The binding site on this DUF393 domain-containing protein from Actinomycetota posed a mixed chemical problem. Nonpolar side chains on its strands lay among polar and charged helical residues and loops with exposed backbone. A binder had to cover the nonpolar surface while offering partners to the polar groups that it shielded from water.

Target sequence: MSAILITDGNCAFCQRTAAKLANIVSKGWANVPSTELAESYGLTAEQLAQSVWLIEFAGAEVNKYRGAKAVGKVLRMRGGLWGAVGWLTFIPPTSWVAAGLYRLVANNRKFFSRFV

The starting design was a 75-residue minibinder that faced the target with its first and third helices.

Starting sequence: PSPEILKVLQEAHKDAIELVDEAEENGMSPKEVEKLLKKVEAKLKKYKKKGGKEAKKAVKDFEKFREALLKQYAA

Modelled complex:
């Protein structure tokens, strides 16, 4: 399985959190902080500024995941306990909570950067 | 960007990710990985004579992509 997490290169918080995710899930994906890459997959700079996006190469198909589900899909690649956490981001009602938490953190990056 | 150039670039992205995964499995050095990624980049560069300005953008996109992959691989 191969995936690319597309992130905002101008967001230090985003880069630090992606690095921590890489410590949990070390294989199968890469963090690429590139607006040009996002445009290659039909994503705008505004969309990338608001959330991260995961591009998953699933055989002949290319799947896109946004925000909490992008992070959750990477965790699903890990499996085990982290895989279970990843699945919760896809299943209501925990997916609603995960999406809400993602947006809370994304809208308050200065405050939360103290913990990353 | 034209659909043809975009498709070639997306295929190059996919090939590069798969290549890095295999390289990590085989314990390759970052320099060896960079050499392999530049081979993928060279294939894309051959295409740029057909694509002009859009192909130049695609090659520049891939250069940034390669740098990001190597930084993560070497970490």
């Amino acid at each position: 399985m191969s995936a690319i997490l597309i992130t905002d290169g101008n967001c230090a918080f985003c880069q630090r959190t992606a690095a921590k995710l890489a410590n949990i899930v070390s294989k199968g994906w890469a963090n690429v902080p590139s607006t040009e890459l996002a445009e290659s997959y039909g994503l705008t700079a505004e969309q990338l500024a608001q959330s991260v996006w995961l591009i998953e190469f699933a055989g002949a198909e290319v799947n896109k995941y946004r925000g909490a589900k992008a992070v959750g899909k990477v965790l699903r690649m890990r499996g085990g306990l982290w895989g279970a956490v990843g699945w919760l981001t896809f299943i209501p009602p925990t997916s609603w909570v995960a999406a809400g938490l993602y947006r809370l953190v994304a809208n308050n990056r200065k405050f939360f950067s103290r913990f990353v | 960007p034209s659909p043809e150039i975009l498709k070639v670039l997306q295929e190059a992205h996919k090939d590069a990710i798969e290549l890095v995964d295999e390289a990590e499995e085989n314990g390759m050095s970052p320099k060896e990985v960079e050499k392999l990624l530049k081979k993928v980049e060279a294939k894309l560069k051959k295409y740029k004579k057909k694509g002009g300005k859009e192909a130049k953008k695609a090659v520049k996109d891939f250069e940034k992509f390669r740098e990001a992959l190597l930084k993560q691989y070497a970490a």

All structures were modelled, so every effect on binding described here is a prediction rather than a measurement. Each mutant was made from, and compared with, the best design up to that point, termed the reference. All replacements were in the binder.

## Mutant 1: I17H/Q72K

Predicted affinity was far lower with I17H/Q72K. In the reference, Ile17 on helix 1 lay against target Ser2 and Ile4, while Gln72 on helix 3 touched target Ala30 and hydrogen-bonded to the neighbouring Asn31 backbone. The mutant could not be placed reliably on the target. A polar ring at a partly nonpolar contact, or a charge in place of the amide, could each have been responsible.

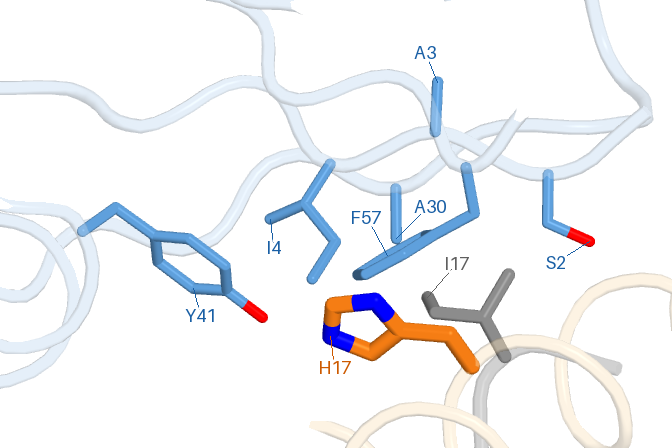
I17H is overlaid on the reference pose, with the old side chain gray, the new one orange and target residues, including Ser2 and Ile4, blue. Dashes in these pictures mark polar contacts in a single prediction; the discussion ignores those that don't recur across predictions.

## Mutant 2: Q10T

Q10T left predicted affinity essentially unchanged and was not retained. Gln10 on helix 1 had hydrogen-bonded to the target's Ser40 backbone and rested against its Tyr41, whereas the shorter threonine met target Phe57. Other contacts rearranged, with binder Leu6 now reaching target Tyr41, so gains may have offset losses.

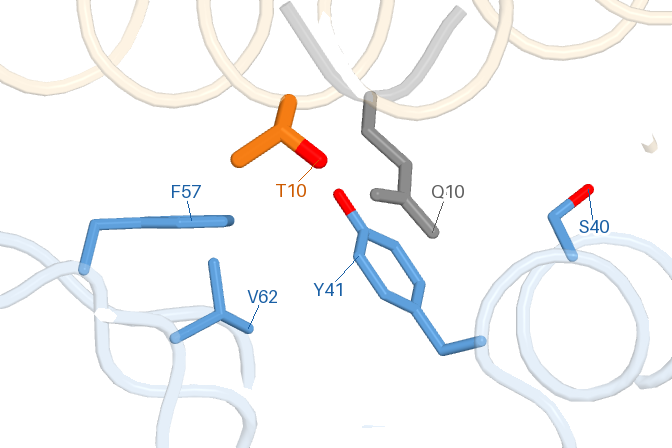
Q10T is shown with target Ser40, Tyr41, Phe57 and Val62.

## Mutant 3: A68M

The A68M mutant was a poorer predicted binder. Ala68 on helix 3 had only grazed target Asn31 and Val32, and methionine extended onto target Val32 and Pro33. However, binder Lys14 lost its hydrogen bond to the target Gly59 backbone, and binder Gln72 left target Ala30. The added bulk may have disturbed the fit elsewhere.

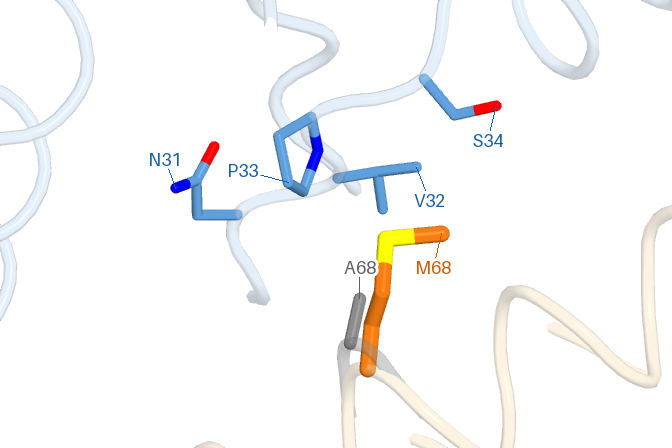
A68M is shown beside target Asn31, Val32, Pro33 and Ser34.

## Mutant 4: L6V/L69E

L6V/L69E gave a much poorer predicted binder, with no dependable binding orientation. Leu6 on helix 1 had contacted target Ser40, and Leu69 on helix 3 had lain at the edge of target Ala30 and Val32. A carboxylate near those nonpolar residues could be costly, and valine favors helices less than leucine does, but the two effects were not separated.

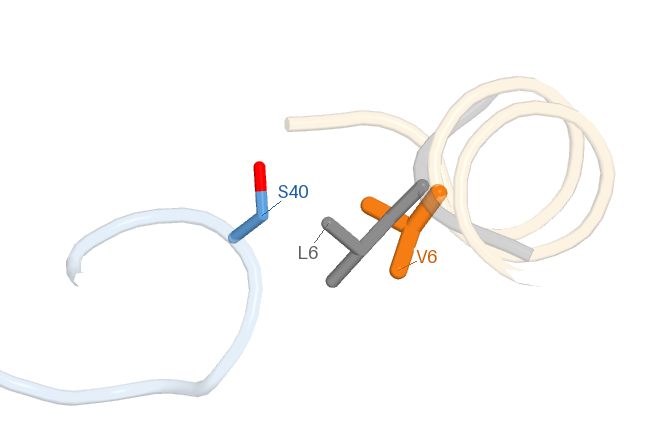
L6V is overlaid on the reference pose near target Ser40.

## Mutant 5: K14I/F65V

With K14I/F65V, predicted affinity was lower. Lys14 on helix 1 had lain along target Phe57 and bonded to the target Gly59 backbone, while Phe65 on helix 3 covered target Ile4, Val32 and Leu37. No well-defined complex emerged. The isoleucine side chain cannot donate a hydrogen bond and valine covers less surface than phenylalanine, so either replacement could have contributed.

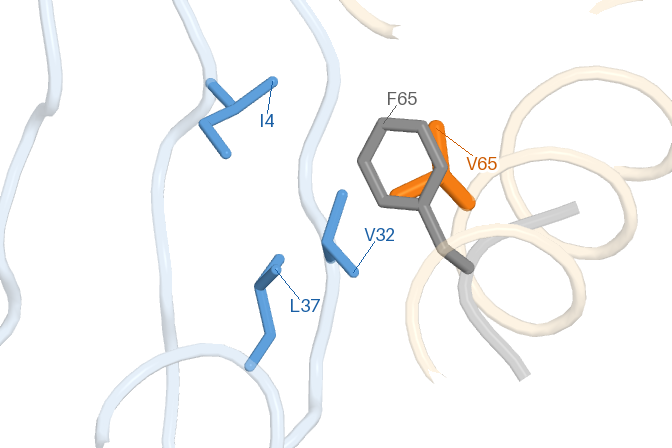
F65V is shown with target Ile4, Val32 and Leu37.

## Mutant 6: D21L

D21L alone lowered predicted affinity sharply. Asp21 on helix 1 had hydrogen-bonded to the backbone of Gly28 in a target loop, and with leucine there the binder's placement became uncertain. This suggested that the exposed loop needed a polar partner.

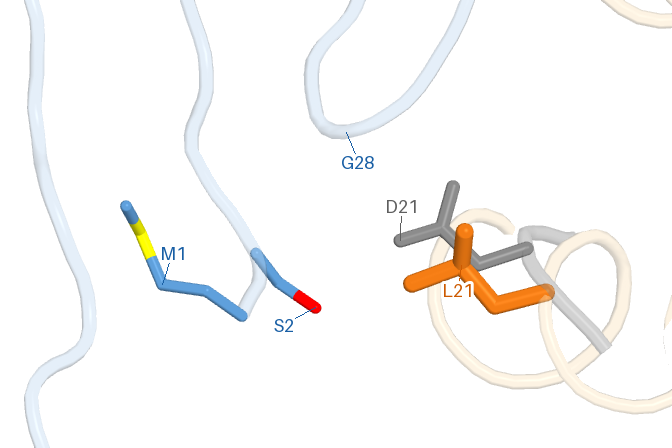
D21L is shown near target Met1, Ser2 and Gly28.

## Mutant 7: L6Y/E25Y

The L6Y/E25Y mutant was a far poorer predicted binder. Toward opposite ends of helix 1, Leu6 had met target Ser40 and Glu25 had brushed target Lys27. The mutant had no reliable bound arrangement. Bulky rings may have fitted these polar margins badly, or the loss of negative charge near the lysine may have mattered.

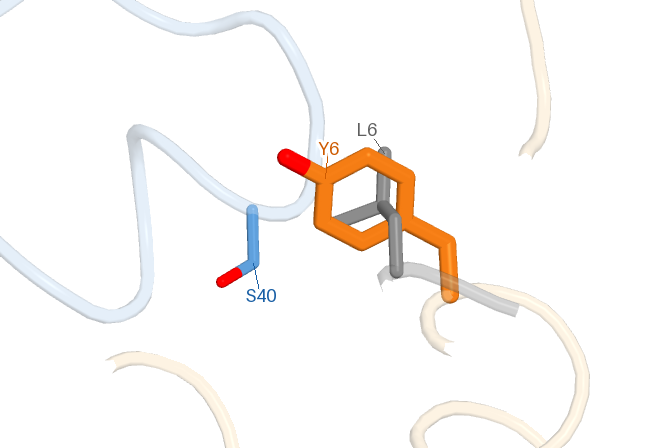
L6Y is shown beside target Ser40.

## Mutant 8: Q10H/E25D

Predicted affinity was higher with Q10H/E25D, which became the reference. On helix 1, His10 preserved the glutamine's hydrogen bond to the target Ser40 backbone and its contact with target Tyr41. Asp25 formed a salt bridge with target Lys27, which the longer glutamate had scarcely engaged. That charge pair was a plausible source of the gain, although neither replacement was tested alone.

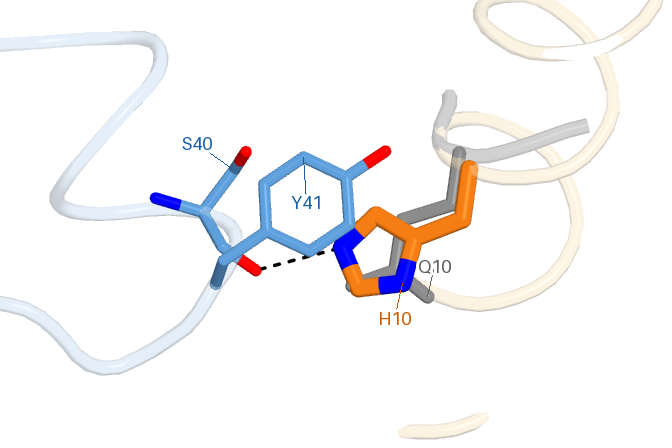
Q10H is shown with target Ser40 and Tyr41.

## Mutant 9: K64I/Q72H

K64I/Q72H resulted in far lower predicted affinity. On helix 3, Ile64 still touched target Glu36 but could not reproduce the lysine's salt bridge. His72 lost the glutamine's bond to the target Asn31 backbone and only skimmed target Ala22 and Ser26. The binder also shifted, perhaps because these polar links had helped to position it.

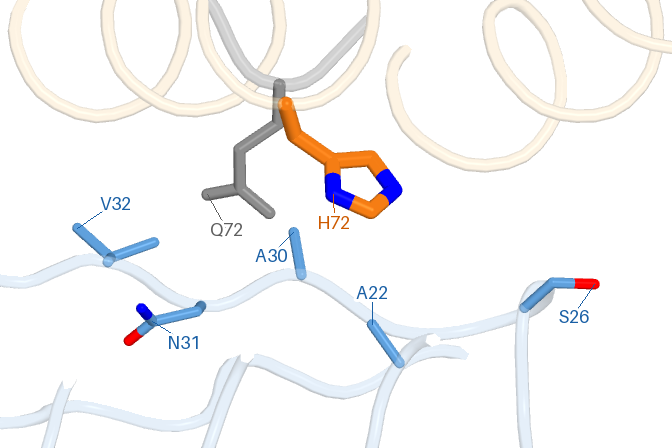
Q72H is shown among target Ala22, Ser26, Ala30, Asn31 and Val32.

## Mutant 10: L9R/H10L/K14N

L9R/H10L/K14N made a much poorer predicted binder that could not be positioned with confidence. On helix 1, Leu9 had been marginal to target Ser40, whereas His10 and Lys14 had bonded to the backbone at target Ser40 and Gly59, respectively. Disruption of those bonds was one possible cause, and the newly placed arginine another.

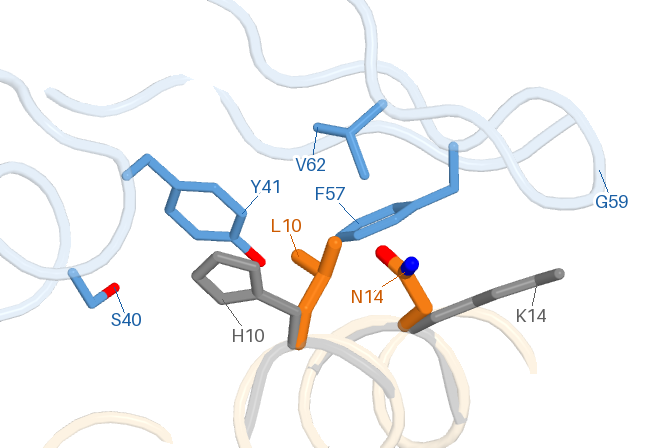
H10L and K14N are overlaid on the reference pose near target Ser40, Tyr41, Phe57 and Gly59.

## Mutant 11: I17F

I17F gave far higher predicted affinity and was carried forward. Where Ile17 on helix 1 had contacted target Ser2 and Ile4, phenylalanine spread across target Ser2, Ala3, Gly28, Trp29 and Ala30. Most of these residues are small, which probably left room for a flat ring to lie close to the backbone. The binder also moved: its Leu6 and His10 left target Ser40 for the region from target Phe57 to Val62.

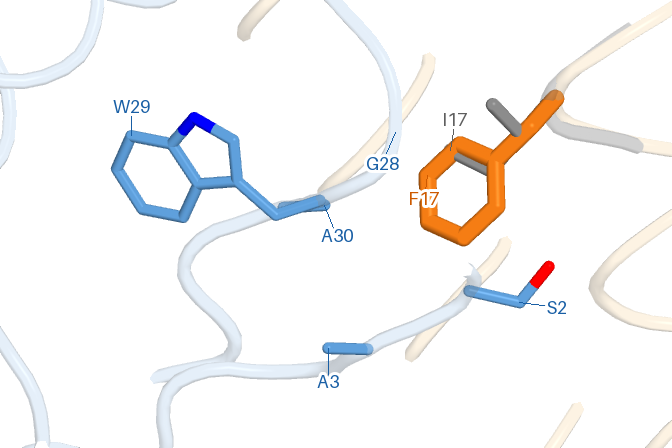
I17F is shown with target Ser2, Ala3, Gly28, Trp29 and Ala30, with the old binder overlaid on the new pose.

## Mutant 12: L6F/H10N/K14V

The L6F/H10N/K14V mutant had lower predicted affinity. Along helix 1, Phe6 added target Tyr41 to the leucine's contacts, Asn10 kept the bond to the target Gly59 backbone and added one at target Glu61, and position 14 stayed peripheral. Binder Pro1 and Lys7 lost their contacts with target Tyr41 and the target Gly59–Ala60 loop, respectively, which may have outweighed the additions.

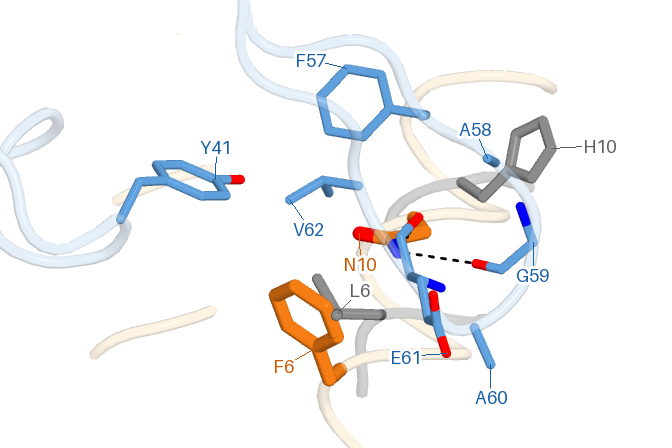
H10N and L6F are shown with target Tyr41 and the stretch from Phe57 to Val62.

## Mutant 13: P1T/L6K

Predicted affinity fell steeply with P1T/L6K, and the bound orientation was unresolved. The binder's N-terminal Pro1 had touched target Tyr41, and Leu6 on helix 1 had rested on target Ala60, Glu61 and Val62. Both replacements added polarity, suggesting that nonpolar contact mattered here despite the nearby glutamate.

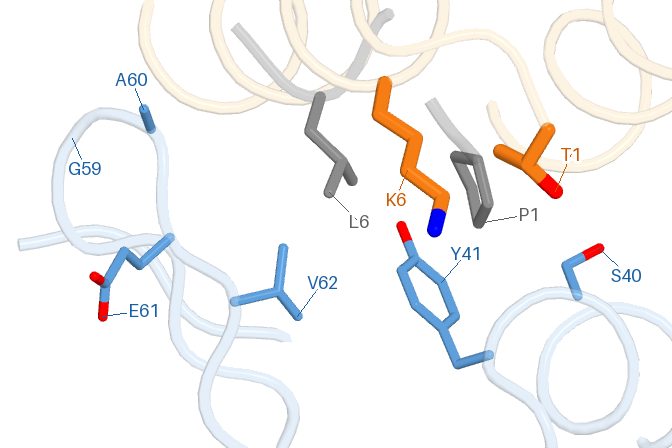
L6K and P1T are shown with target residues including Tyr41, Ala60, Glu61 and Val62.

## Mutant 14: F17L/K45R/D61N

F17L/K45R/D61N produced a poorer predicted binder. Leu17 met target Ser2, Ala3, Ile4 and Phe57 but gave up the ring's contacts with target Gly28 to Ala30, and helix 1 moved back toward its earlier partners. On helix 3, Asn61 kept the aspartate's bond to target Ser40 and exchanged contact with target Leu37 for a bond to the target Glu36 backbone. Position 45 on helix 2 remained outside the interface. Loss of the ring was a likely, though unisolated, cause.

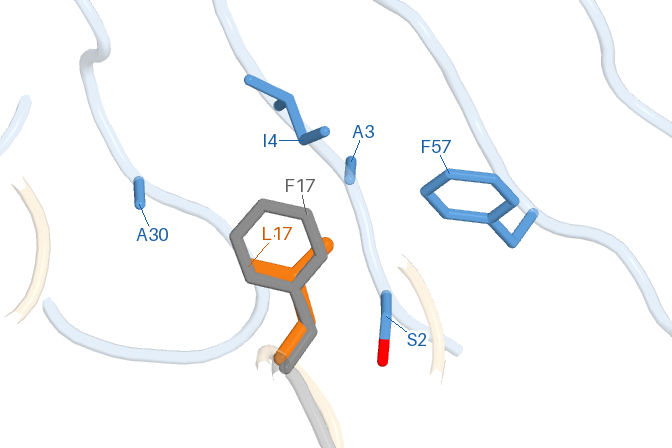
F17L is shown with target Ser2, Ala3, Ile4, Ala30 and Phe57, with the old binder overlaid on the new pose.

## Mutant 15: L69V

The L69V mutant was a far poorer predicted binder. Both side chains at this helix 3 position made only glancing contact with target Ala30, and the sole loss was between binder Pro1 and target Tyr41. The contacts did not explain so large an effect. Leucine may have supported the binder's own helix or core.

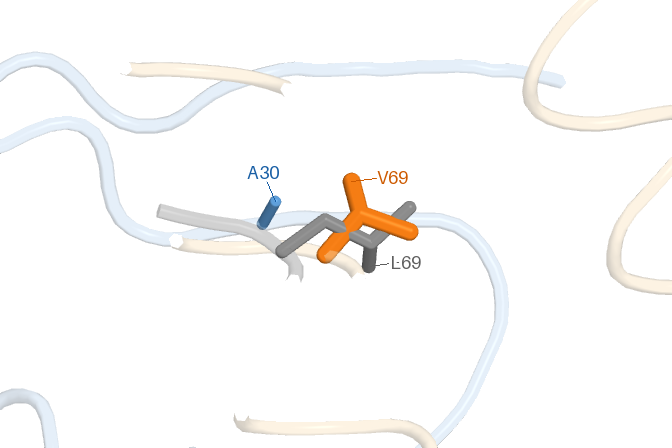
L69V is shown beside target Ala30.

## Mutant 16: D21Y/L69Y

For D21Y/L69Y, predicted affinity was much lower, and no trustworthy complex was obtained. Asp21 on helix 1 had lain against target Lys27, and Leu69 on helix 3 had just reached target Ala30. Both positions had already responded badly to single replacements, so either bulky tyrosine might have sufficed.

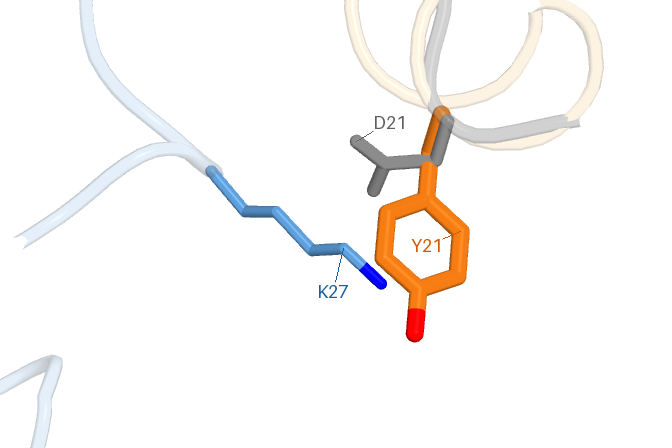
D21Y is overlaid on the reference pose beside target Lys27.

## Mutant 17: K7L/K14T/F17N

K7L/K14T/F17N greatly lowered predicted affinity. On helix 1, Lys7 had made a backbone-to-backbone bond with target Gly59 and touched target Ala60, Lys14 had grazed target Ser2, and Phe17 had covered the patch around target Gly28. The binder shifted, and none of the new residues held a stable contact. A small, polar asparagine was probably a poor substitute for the ring, although the other replacements may have contributed.

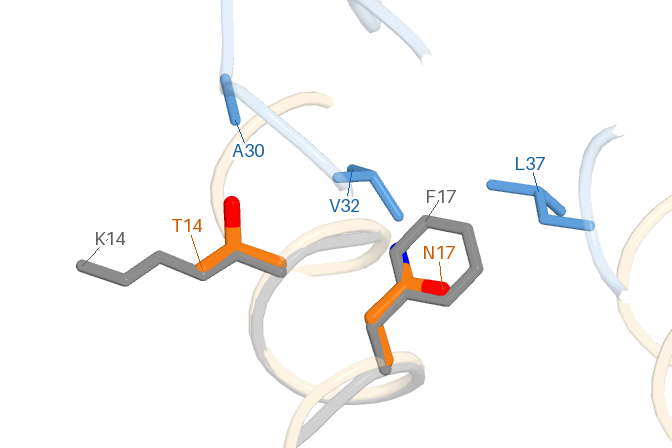
F17N and K14T are shown with target Ala30, Val32 and Leu37, with the old binder overlaid on the new pose.

## Mutant 18: H13M/E24R/A75Q

H13M/E24R/A75Q was a better predicted binder and became the reference. On helix 1, Met13 kept the histidine's contact with target Phe57, and Arg24 bonded to the target Ser26 backbone, whereas glutamate had only brushed target Lys27. At the previously unengaged C terminus, Gln75 hydrogen-bonded to target Asn23 and the target Ala19 backbone. Longer hydrogen-bond donors appeared to extend the interface, but no single replacement could be credited.

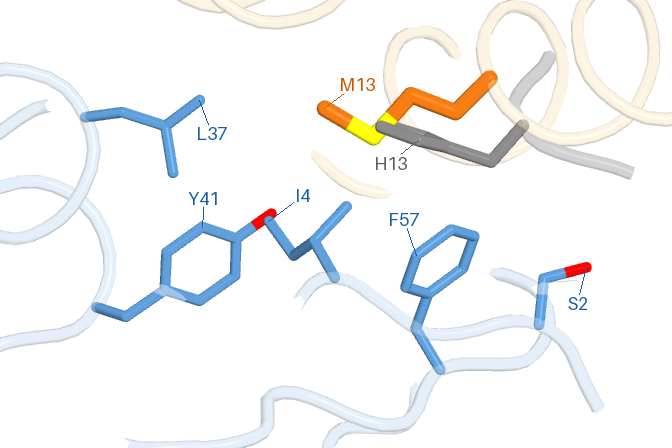
H13M is shown with target Ser2, Ile4, Leu37, Tyr41 and Phe57.

## Final design and preferences of the site

Mutant 18 was the best design overall. It carried Q10H/H13M/I17F/E24R/E25D/A75Q and had a confidently modelled interface, with far higher predicted affinity than the starting design.

Final sequence: PSPEILKVLHEAMKDAFELVDEARDNGMSPKEVEKLLKKVEAKLKKYKKKGGKEAKKAVKDFEKFREALLKQYAQ

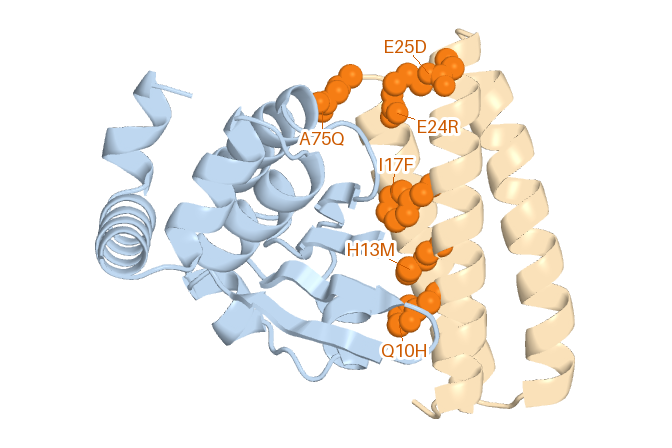
The final complex is shown with the target pale blue, the binder pale orange and side chains that differ from the start as orange spheres.

The predictions most clearly favored phenylalanine at binder position 17, over target Ser2 and Gly28 to Ala30. Further nonpolar contact came from binder Met13, Phe65 and the small Ala68, against target Phe57, Ile4 and Val32, respectively.

Around this centre, they favored polar side chains, often bonded to target backbone. On helix 1, His10 engaged target Tyr41 and Gly59, Asp21 lay against target Lys27, and Arg24 reached target Ser26. On helix 3, Lys57 and Asp61 bonded to target Ser40, and Gln72 to the backbone of target Trp29 and Asn31, while the binder's terminal Gln75 reached target Ala19 and Asn23. Binder Asp25 remained, but its salt bridge was absent from the final model.

The predictions disfavored leucine or tyrosine at binder position 21, methionine at 68, and every tested replacement of Leu69, despite its slight contact with the target. Polar residues at 17, valine at 65 and replacements of binder Leu6, Lys14, Lys64 or Gln72 also accompanied lower predicted affinity, although only in combinations that left their individual effects uncertain.